# Substitutions in a minibinder against a Streptomyces DUF1877 family protein

Target, a DUF1877 family protein from Streptomyces: MSLFALPRHEVHGGFEQVLSRWRALEDDESDDLCDLGEDANVVERLLERAGAGEGALSAVSGETVLGDDGVGTVCTVLSPQEVVGVADFIASVDVDEVMRNAPDVLSGIIRGGIPVGYLEDLHETLDALWRLYGSAARDGLCVAQVFEG

Starting binder: MSEEELFEEVLALASEAYEAAEGESLPQARIFLLRNSARYMRRLFEGASGYFEDIREELESFIRRARRRR

Structure prediction before any mutation:
């Protein structure tokens, strides 16, 4: 699962234009693409633990379906106003505090040890997510979320 | 129920939930996310039964809601 920011006029270009931008970012391995990979559900749980409420779901999964390709790819989008709302929620939460709570969140769902490097990689992912929403909100941008089946 | 049996139940429920969500792109995307996350957690972590139980509850709840609408 991946997220990126884009201008509202590109969203008005529709699902195919937004999906084309996603593929370009992916092919270029661009830092503008926030890749949650298969950790998206864990990220959502961490955000819920940090603040409770709907902000965590919107941040990870978006709010509005822009479209789908009928074979497992779905794109959701947040309007600039929705992005500001998510960014405000995220700004009220300290990434370092989220990471201090991560062992407790994970211990509620797994019994084994946490793999070496997992928490560090997760921290880098959260930092990228914070930067995405912070810059998108400042610049009046939309955020797109791309789900792959 | 063993962890393996619980994981296989999660995969079966995800398939059932996906069919129940026909024509609803966002619910179907969420179901794929949960299924893929369960597979990932099984590979990555030792002892993920608590995670599989949580996903099972979410999928069961979704199926119940979907069936009431139909």
């Amino acid at each position: 699962m991946s997220l990126f920011a884009l201008p509202r006029h590109e969203v008005h270009g529709g699902f195919e234009q937004v999906l084309s931008r996603w593929r370009a970012l992916e092919d270029d391995e661009s830092d503008d693409l926030c890749d949650l990979g298969e950790d998206a559900n864990v990220v959502e749980r961490l955000l819920e633990r940090a603040g409770a409420g709907e902000g965590a779901l919107s941040a990870v999964s978006g709010e509005t379906v822009l479209g789908d390709d009928g074979v497992g790819t779905v794109c959701t989008v947040l309007s600039p106003q929705e992005v500001v709302g998510v960014a405000d929620f995220i700004a009220s939460v300290d990434v370092d505090e989220v990471m201090r709570n991560a062992p407790d969140v994970l211990s509620g769902i797994i019994r084994g040890g946490i793999p070496v490097g997992y928490l560090e990689d997760l921290h880098e992912t959260l930092d990228a997510l914070w930067r995405l929403y912070g810059s998108a909100a400042r610049d009046g941008l939309c955020v797109a979320q791309v789900f792959e089946g | 129920m063993s962890e393996e049996e619980l994981f296989e139940e999660v995969l079966a429920l995800a398939s059932e939930a996906y069919e129940a969500a026909e024509g609803e792109s966002l619910p179907q995307a969420r179901i794929f996310l949960l299924r893929n996350s369960a597979r990932y957690m099984r590979r990555l972590f030792e002892g993920a039964s608590g995670y599989f139980e949580d996903i099972r509850e979410e999928l069961e709840s979704f199926i119940r809601r979907a069936r009431r609408r139909r």

All structures and binding effects here are computed rather than measured, and they may be mistaken.

1. What does F45G/G47E do to affinity, with the starting binder as the parent sequence? It is predicted to reduce it. In the parent's loop, Phe45 rests against target Ile110, Ile114, Pro115 and Tyr118, while Gly47 forms a backbone hydrogen bond with target Arg111. The variant has no reliable pose. Removing the ring probably leaves that hydrophobic patch uncovered, though Glu47 may also strain the loop.

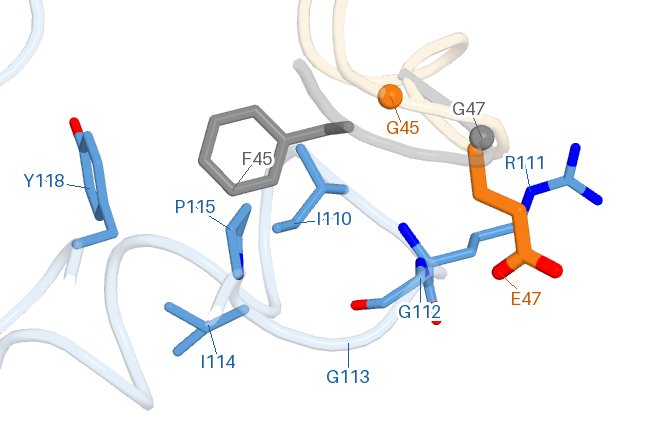
F45G/G47E overlaid on the parent's pose near target Ile110, Arg111, Pro115 and Tyr118, with old side chains gray, new ones orange and target residues blue. These views use one predicted model apiece and draw its polar contacts as dashes; the discussion ignores those that don't recur across predictions.

2. Is the L44V variant a better binder than the parent sequence? Yes, it is predicted to be. In the binder's second helix, Leu44 touches target Pro115 and Tyr118, whereas Val44 touches only Pro115. The shorter side chain may fit more easily, but the contacts do not explain the gain. L44V is carried forward.

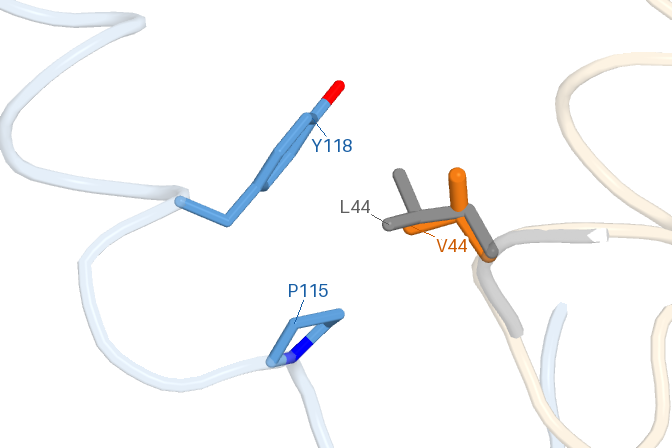
L44V beside target Pro115 and Tyr118.

3. How does S25D/L26A affect affinity? Predicted affinity falls sharply. In the second helix, binder Ser25 hydrogen-bonds to target Asp68, and both it and Leu26 lie against target Val65. No dependable pose emerges for the variant. Aspartate could repel Asp68, and alanine offers Val65 less hydrophobic surface.

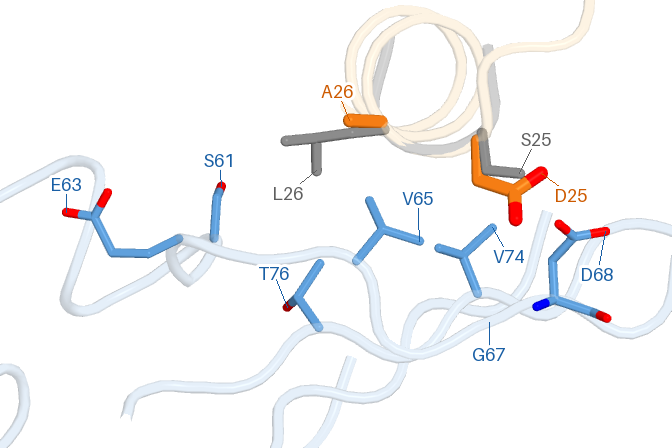
S25D/L26A overlaid on the parent's pose near target Val65, Asp68 and Val74.

4. What does Y40R/G50A do to affinity? It raises it in the prediction. Arg40, in the binder's second helix, trades tyrosine's hydrogen bond to target Asp39 for a salt bridge, staying against Glu38 but leaving Tyr118. In the third helix, Ala50 packs against target Ile109, which glycine only grazes. Binder Met41 and Val44 gain packing, although Glu3 loses a salt bridge and Glu46 a backbone hydrogen bond. Either substitution could account for the gain, and both join the parent sequence.

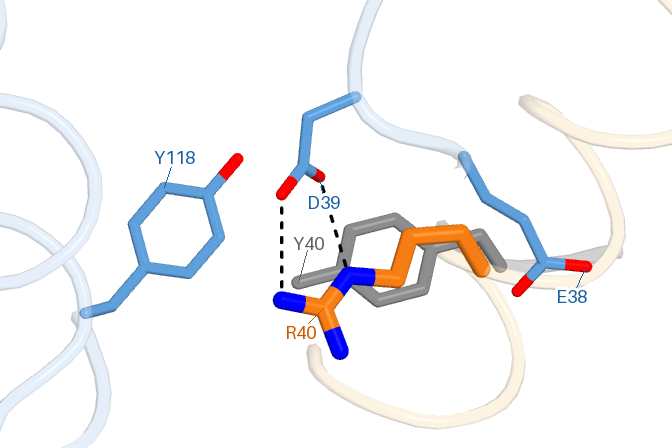
Y40R beside target Glu38, Asp39 and Tyr118.

5. Does L34F/F45S make a better binder than the parent sequence? No, it is predicted to make a far poorer one. Phe34, in the binder's second helix, meets target Asn41 more fully than leucine does. However, Ser45 reaches only target Ile110, giving up Ile114, Pro115 and Tyr118, and binder Leu26, Arg30 and Met41 also lose contacts. A small polar side chain seems ill suited to this patch, though Phe34 may share the blame.

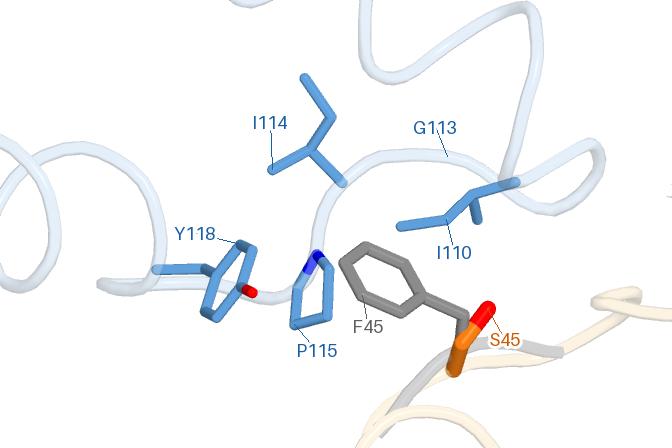
F45S beside target Ile110, Ile114, Pro115 and Tyr118.

6. What is the effect of L33R/R40Y on affinity? Computed affinity drops steeply. Leu33, in the binder's second helix, nestles against target Ala40, Asn41 and Phe147. Arg33 retains only Ala40 of these, adding a salt bridge to Glu44 and a hydrogen bond to Ser61. Binder Tyr40 regains target Tyr118 but forfeits the Asp39 salt bridge. The new polar contacts apparently cannot repay these losses.

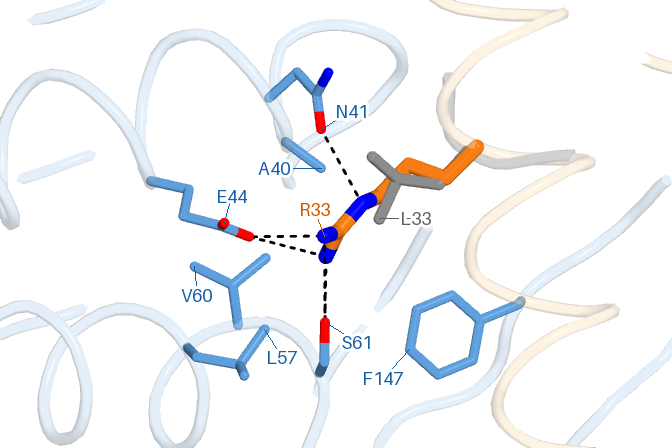
L33R beside target Ala40, Glu44, Ser61 and Phe147.

7. What does R30M/L33Y do to affinity? It is expected to lower it greatly. In the parent's second helix, Arg30 forms a salt bridge with target Glu44 and a hydrogen bond with Asn41. Methionine lacks that charge, and tyrosine may be too bulky for the space binder Leu33 fills. With no convincing pose for the variant, both explanations are tentative.

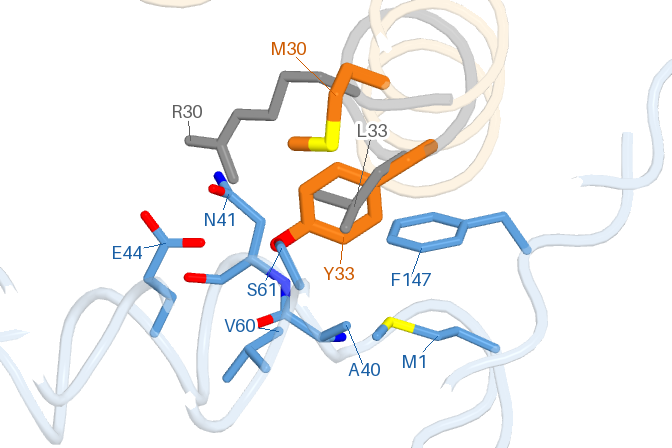
R30M/L33Y near target Ala40, Asn41, Glu44 and Phe147.

8. Is R30Q/G47I an improvement on the parent sequence? No, predicted binding is much weaker, and the pose is uncertain. Glutamine can form hydrogen bonds but cannot replace binder Arg30's salt bridge to target Glu44. Branched isoleucine may also restrict the binder's loop where Gly47 pairs with the backbone of target Arg111.

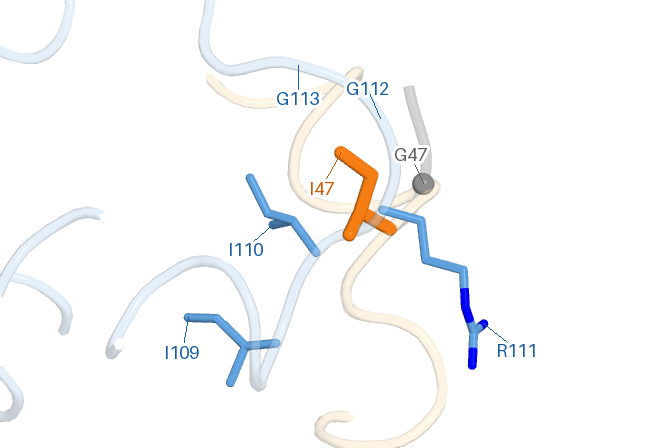
G47I overlaid on the parent's pose near target Ile110, Arg111 and Gly112.

9. How does affinity respond to S25K/R30E? It decreases greatly in the prediction, and the variant finds no trustworthy pose. Binder Glu30 would put a negative charge by target Glu44, turning attraction into likely repulsion. Lysine could in principle pair with target Asp68, but may be too long for binder Ser25's place against Asp68 and Val74.

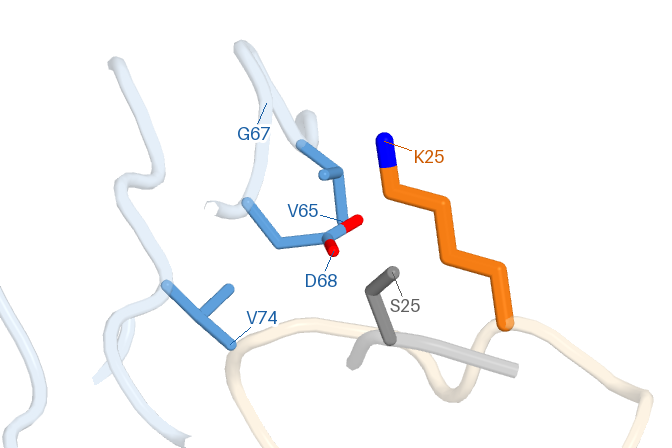
S25K overlaid on the parent's pose near target Asp68 and Val74.

10. What does R30Y/A48V do to affinity? It is predicted to cut it sharply. Binder Tyr30 lies against target Leu57, abandoning arginine's bonds to Asn41 and Glu44. Val48 in the loop presses on target Ile110, which alanine only brushes, while binder Tyr51 loses its backbone bond to target Ile109. Every variant replacing Arg30 fares badly, suggesting its charge matters, although each carries a second substitution.

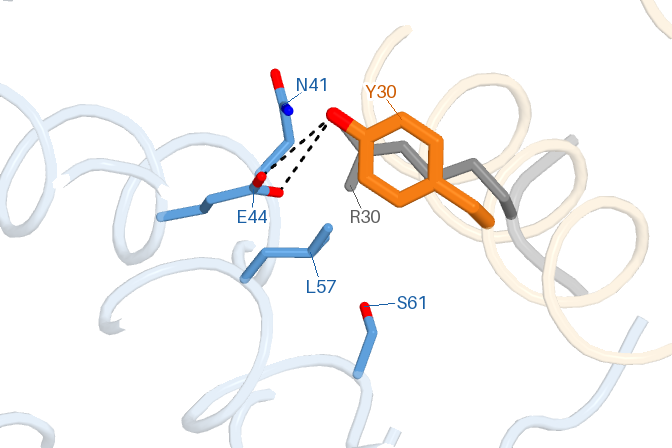
R30Y beside target Asn41, Glu44 and Leu57.

11. Does I55N bind better than the parent sequence? No, it is predicted to bind far worse, with no reliable pose. Ile55, in the binder's third helix, hardly reaches target Asn41, so its interface contacts do not explain the drop. It may instead support the binder's fold, which polar asparagine, a poor helix former, could unsettle.

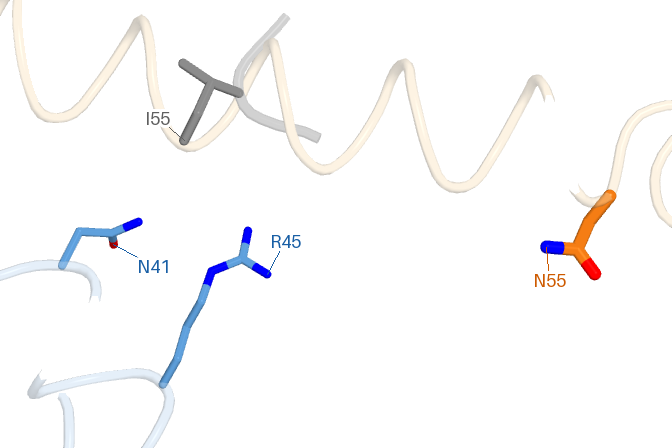
I55N overlaid on the parent's pose near target Asn41 and Arg45.

12. What effect does R40Y/G47N have on affinity? Modelled affinity falls a long way. Binder Asn47 keeps the backbone bond to target Arg111 and adds packing there. Tyr40 again exchanges the salt bridge to target Asp39 for contact with Tyr118, which binder Val44 loses. This fits a preference for positive charge at position 40, though a cost from replacing Gly47 is also possible.

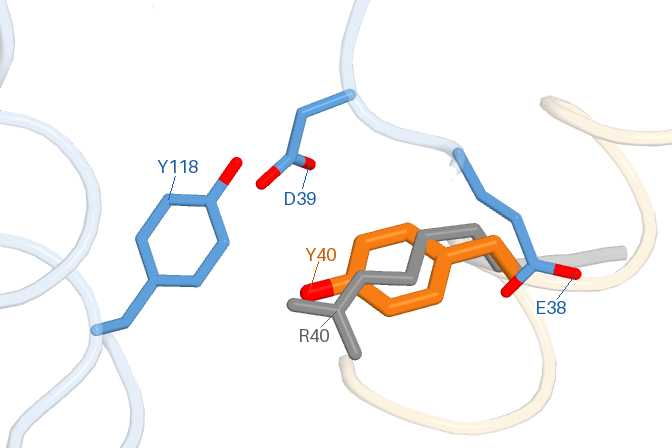
R40Y beside target Glu38, Asp39 and Tyr118.

13. What does S49E/A50V do to affinity? It is predicted to increase it. In the binder's third helix, Ser49 has no lasting target contact, whereas Glu49 forms a salt bridge with target Arg111. Val50 keeps alanine's contact with target Ile109, using a larger hydrophobic group. Binder Glu46 recovers its backbone bond to target Gly112, while Arg30 loses its hydrogen bond to target Asn41. The substitutions cannot be credited separately, and both are carried forward.

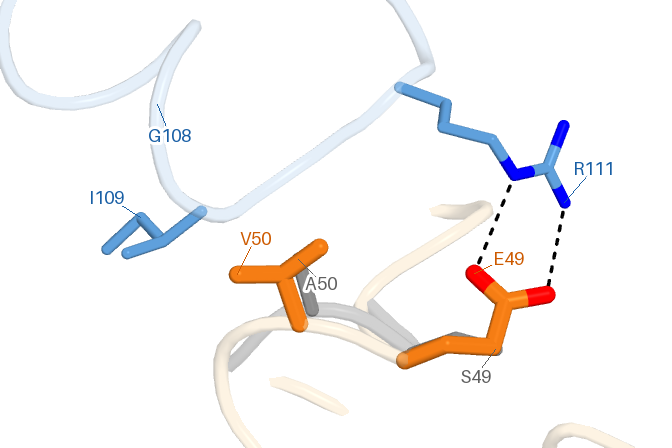
S49E/A50V beside target Ile109 and Arg111.

14. Is Q28R/F32L a better binder than the parent sequence? No, the two are predicted to be on a par. In the binder's second helix, Gln28 makes no consistent target contact, and Arg28 only skims target Gly70. Leu32 covers target Gly72 and Gly149 as phenylalanine does, so little changes and the parent sequence stays.

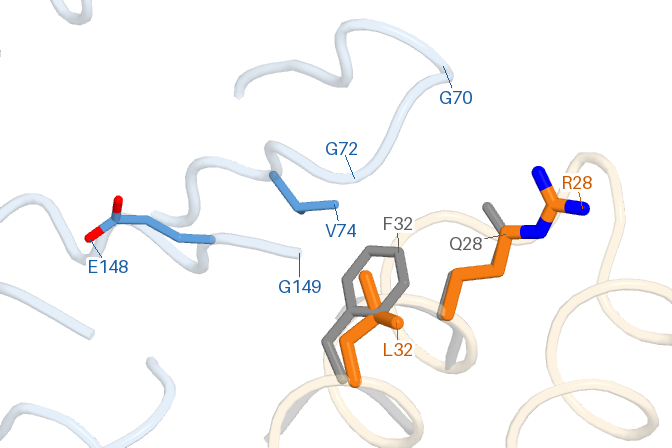
Q28R/F32L near target Gly70, Gly72 and Gly149.

15. How does F32L alone affect affinity? It has no discernible predicted effect. Binder Leu32 keeps target Gly149 but here misses Gly72, while Phe45 picks up target Leu106. This glycine surface seems to accept either hydrophobic side chain, and the parent keeps Phe32.

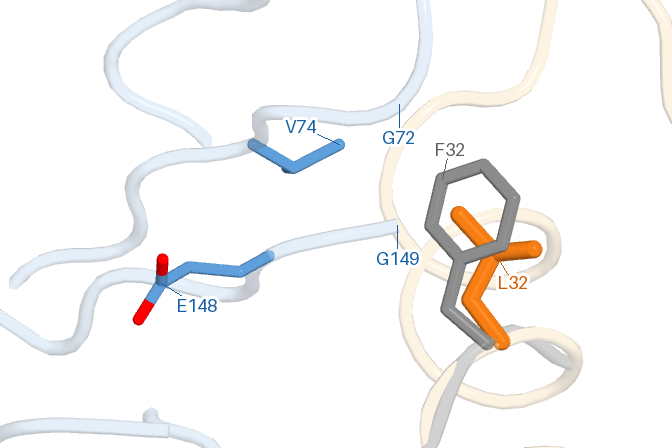
F32L beside target Gly72 and Gly149.

16. What does A48E/Y51M do to affinity? It is predicted to reduce it severely, leaving no credible pose. Tyr51, in the binder's third helix, hydrogen-bonds to target Asn41, lies against Asn41, Arg45 and Ile109, and pairs with the Ile109 backbone. Methionine lacks both its ring and its hydroxyl. Glu48 may also hurt by bringing charge to the binder's loop near hydrophobic target Ile109.

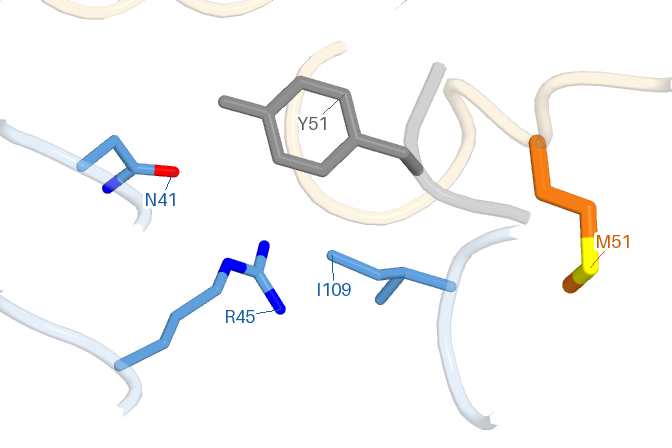
Y51M overlaid on the parent's pose near target Asn41, Arg45 and Ile109.

The best design is variant 13, which carries Y40R/L44V/S49E/G50V relative to the start. It has a confidently modelled interface and is predicted to bind far better than the starting binder.

Final binder: MSEEELFEEVLALASEAYEAAEGESLPQARIFLLRNSARRMRRVFEGAEVYFEDIREELESFIRRARRRR

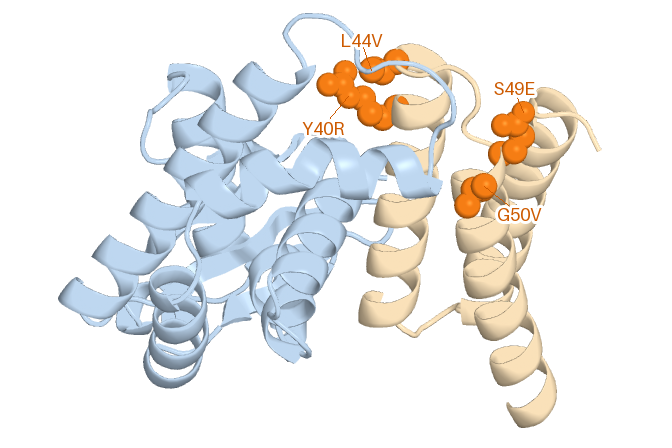
The final complex, with the target pale blue, the binder pale orange and side chains that differ from the start as orange spheres.

The predictions favor hydrophobic cover for two regions of this target. Binder Met41, Val44, Phe45 and Val50 cover the patch formed by target Ile109, Ile110, Ile114, Pro115 and Tyr118, with valine preferred to leucine at 44. Binder Leu26, Ala29 and Leu33 cover target Val65, Val74, Ala40 and Phe147, while position 32 accepts phenylalanine or leucine.

Around these regions, the favored design matches charges: binder Arg30 with target Glu44, Arg40 with Asp39, Arg43 with Glu38, Glu49 with Arg111, and Asp54 with Arg45. It also keeps a small hydrogen-bonding serine at 25, a glycine at 47 for backbone pairing, and tyrosine at 51.

The predictions argue against shrinking binder Phe45, removing Arg30's charge, enlarging Leu33, placing charge at 25 or replacing Gly47 or Tyr51, though all these cautions come from paired substitutions. Asparagine at 55 is disfavored by itself, so even a residue at the fringe of the interface can be worth preserving.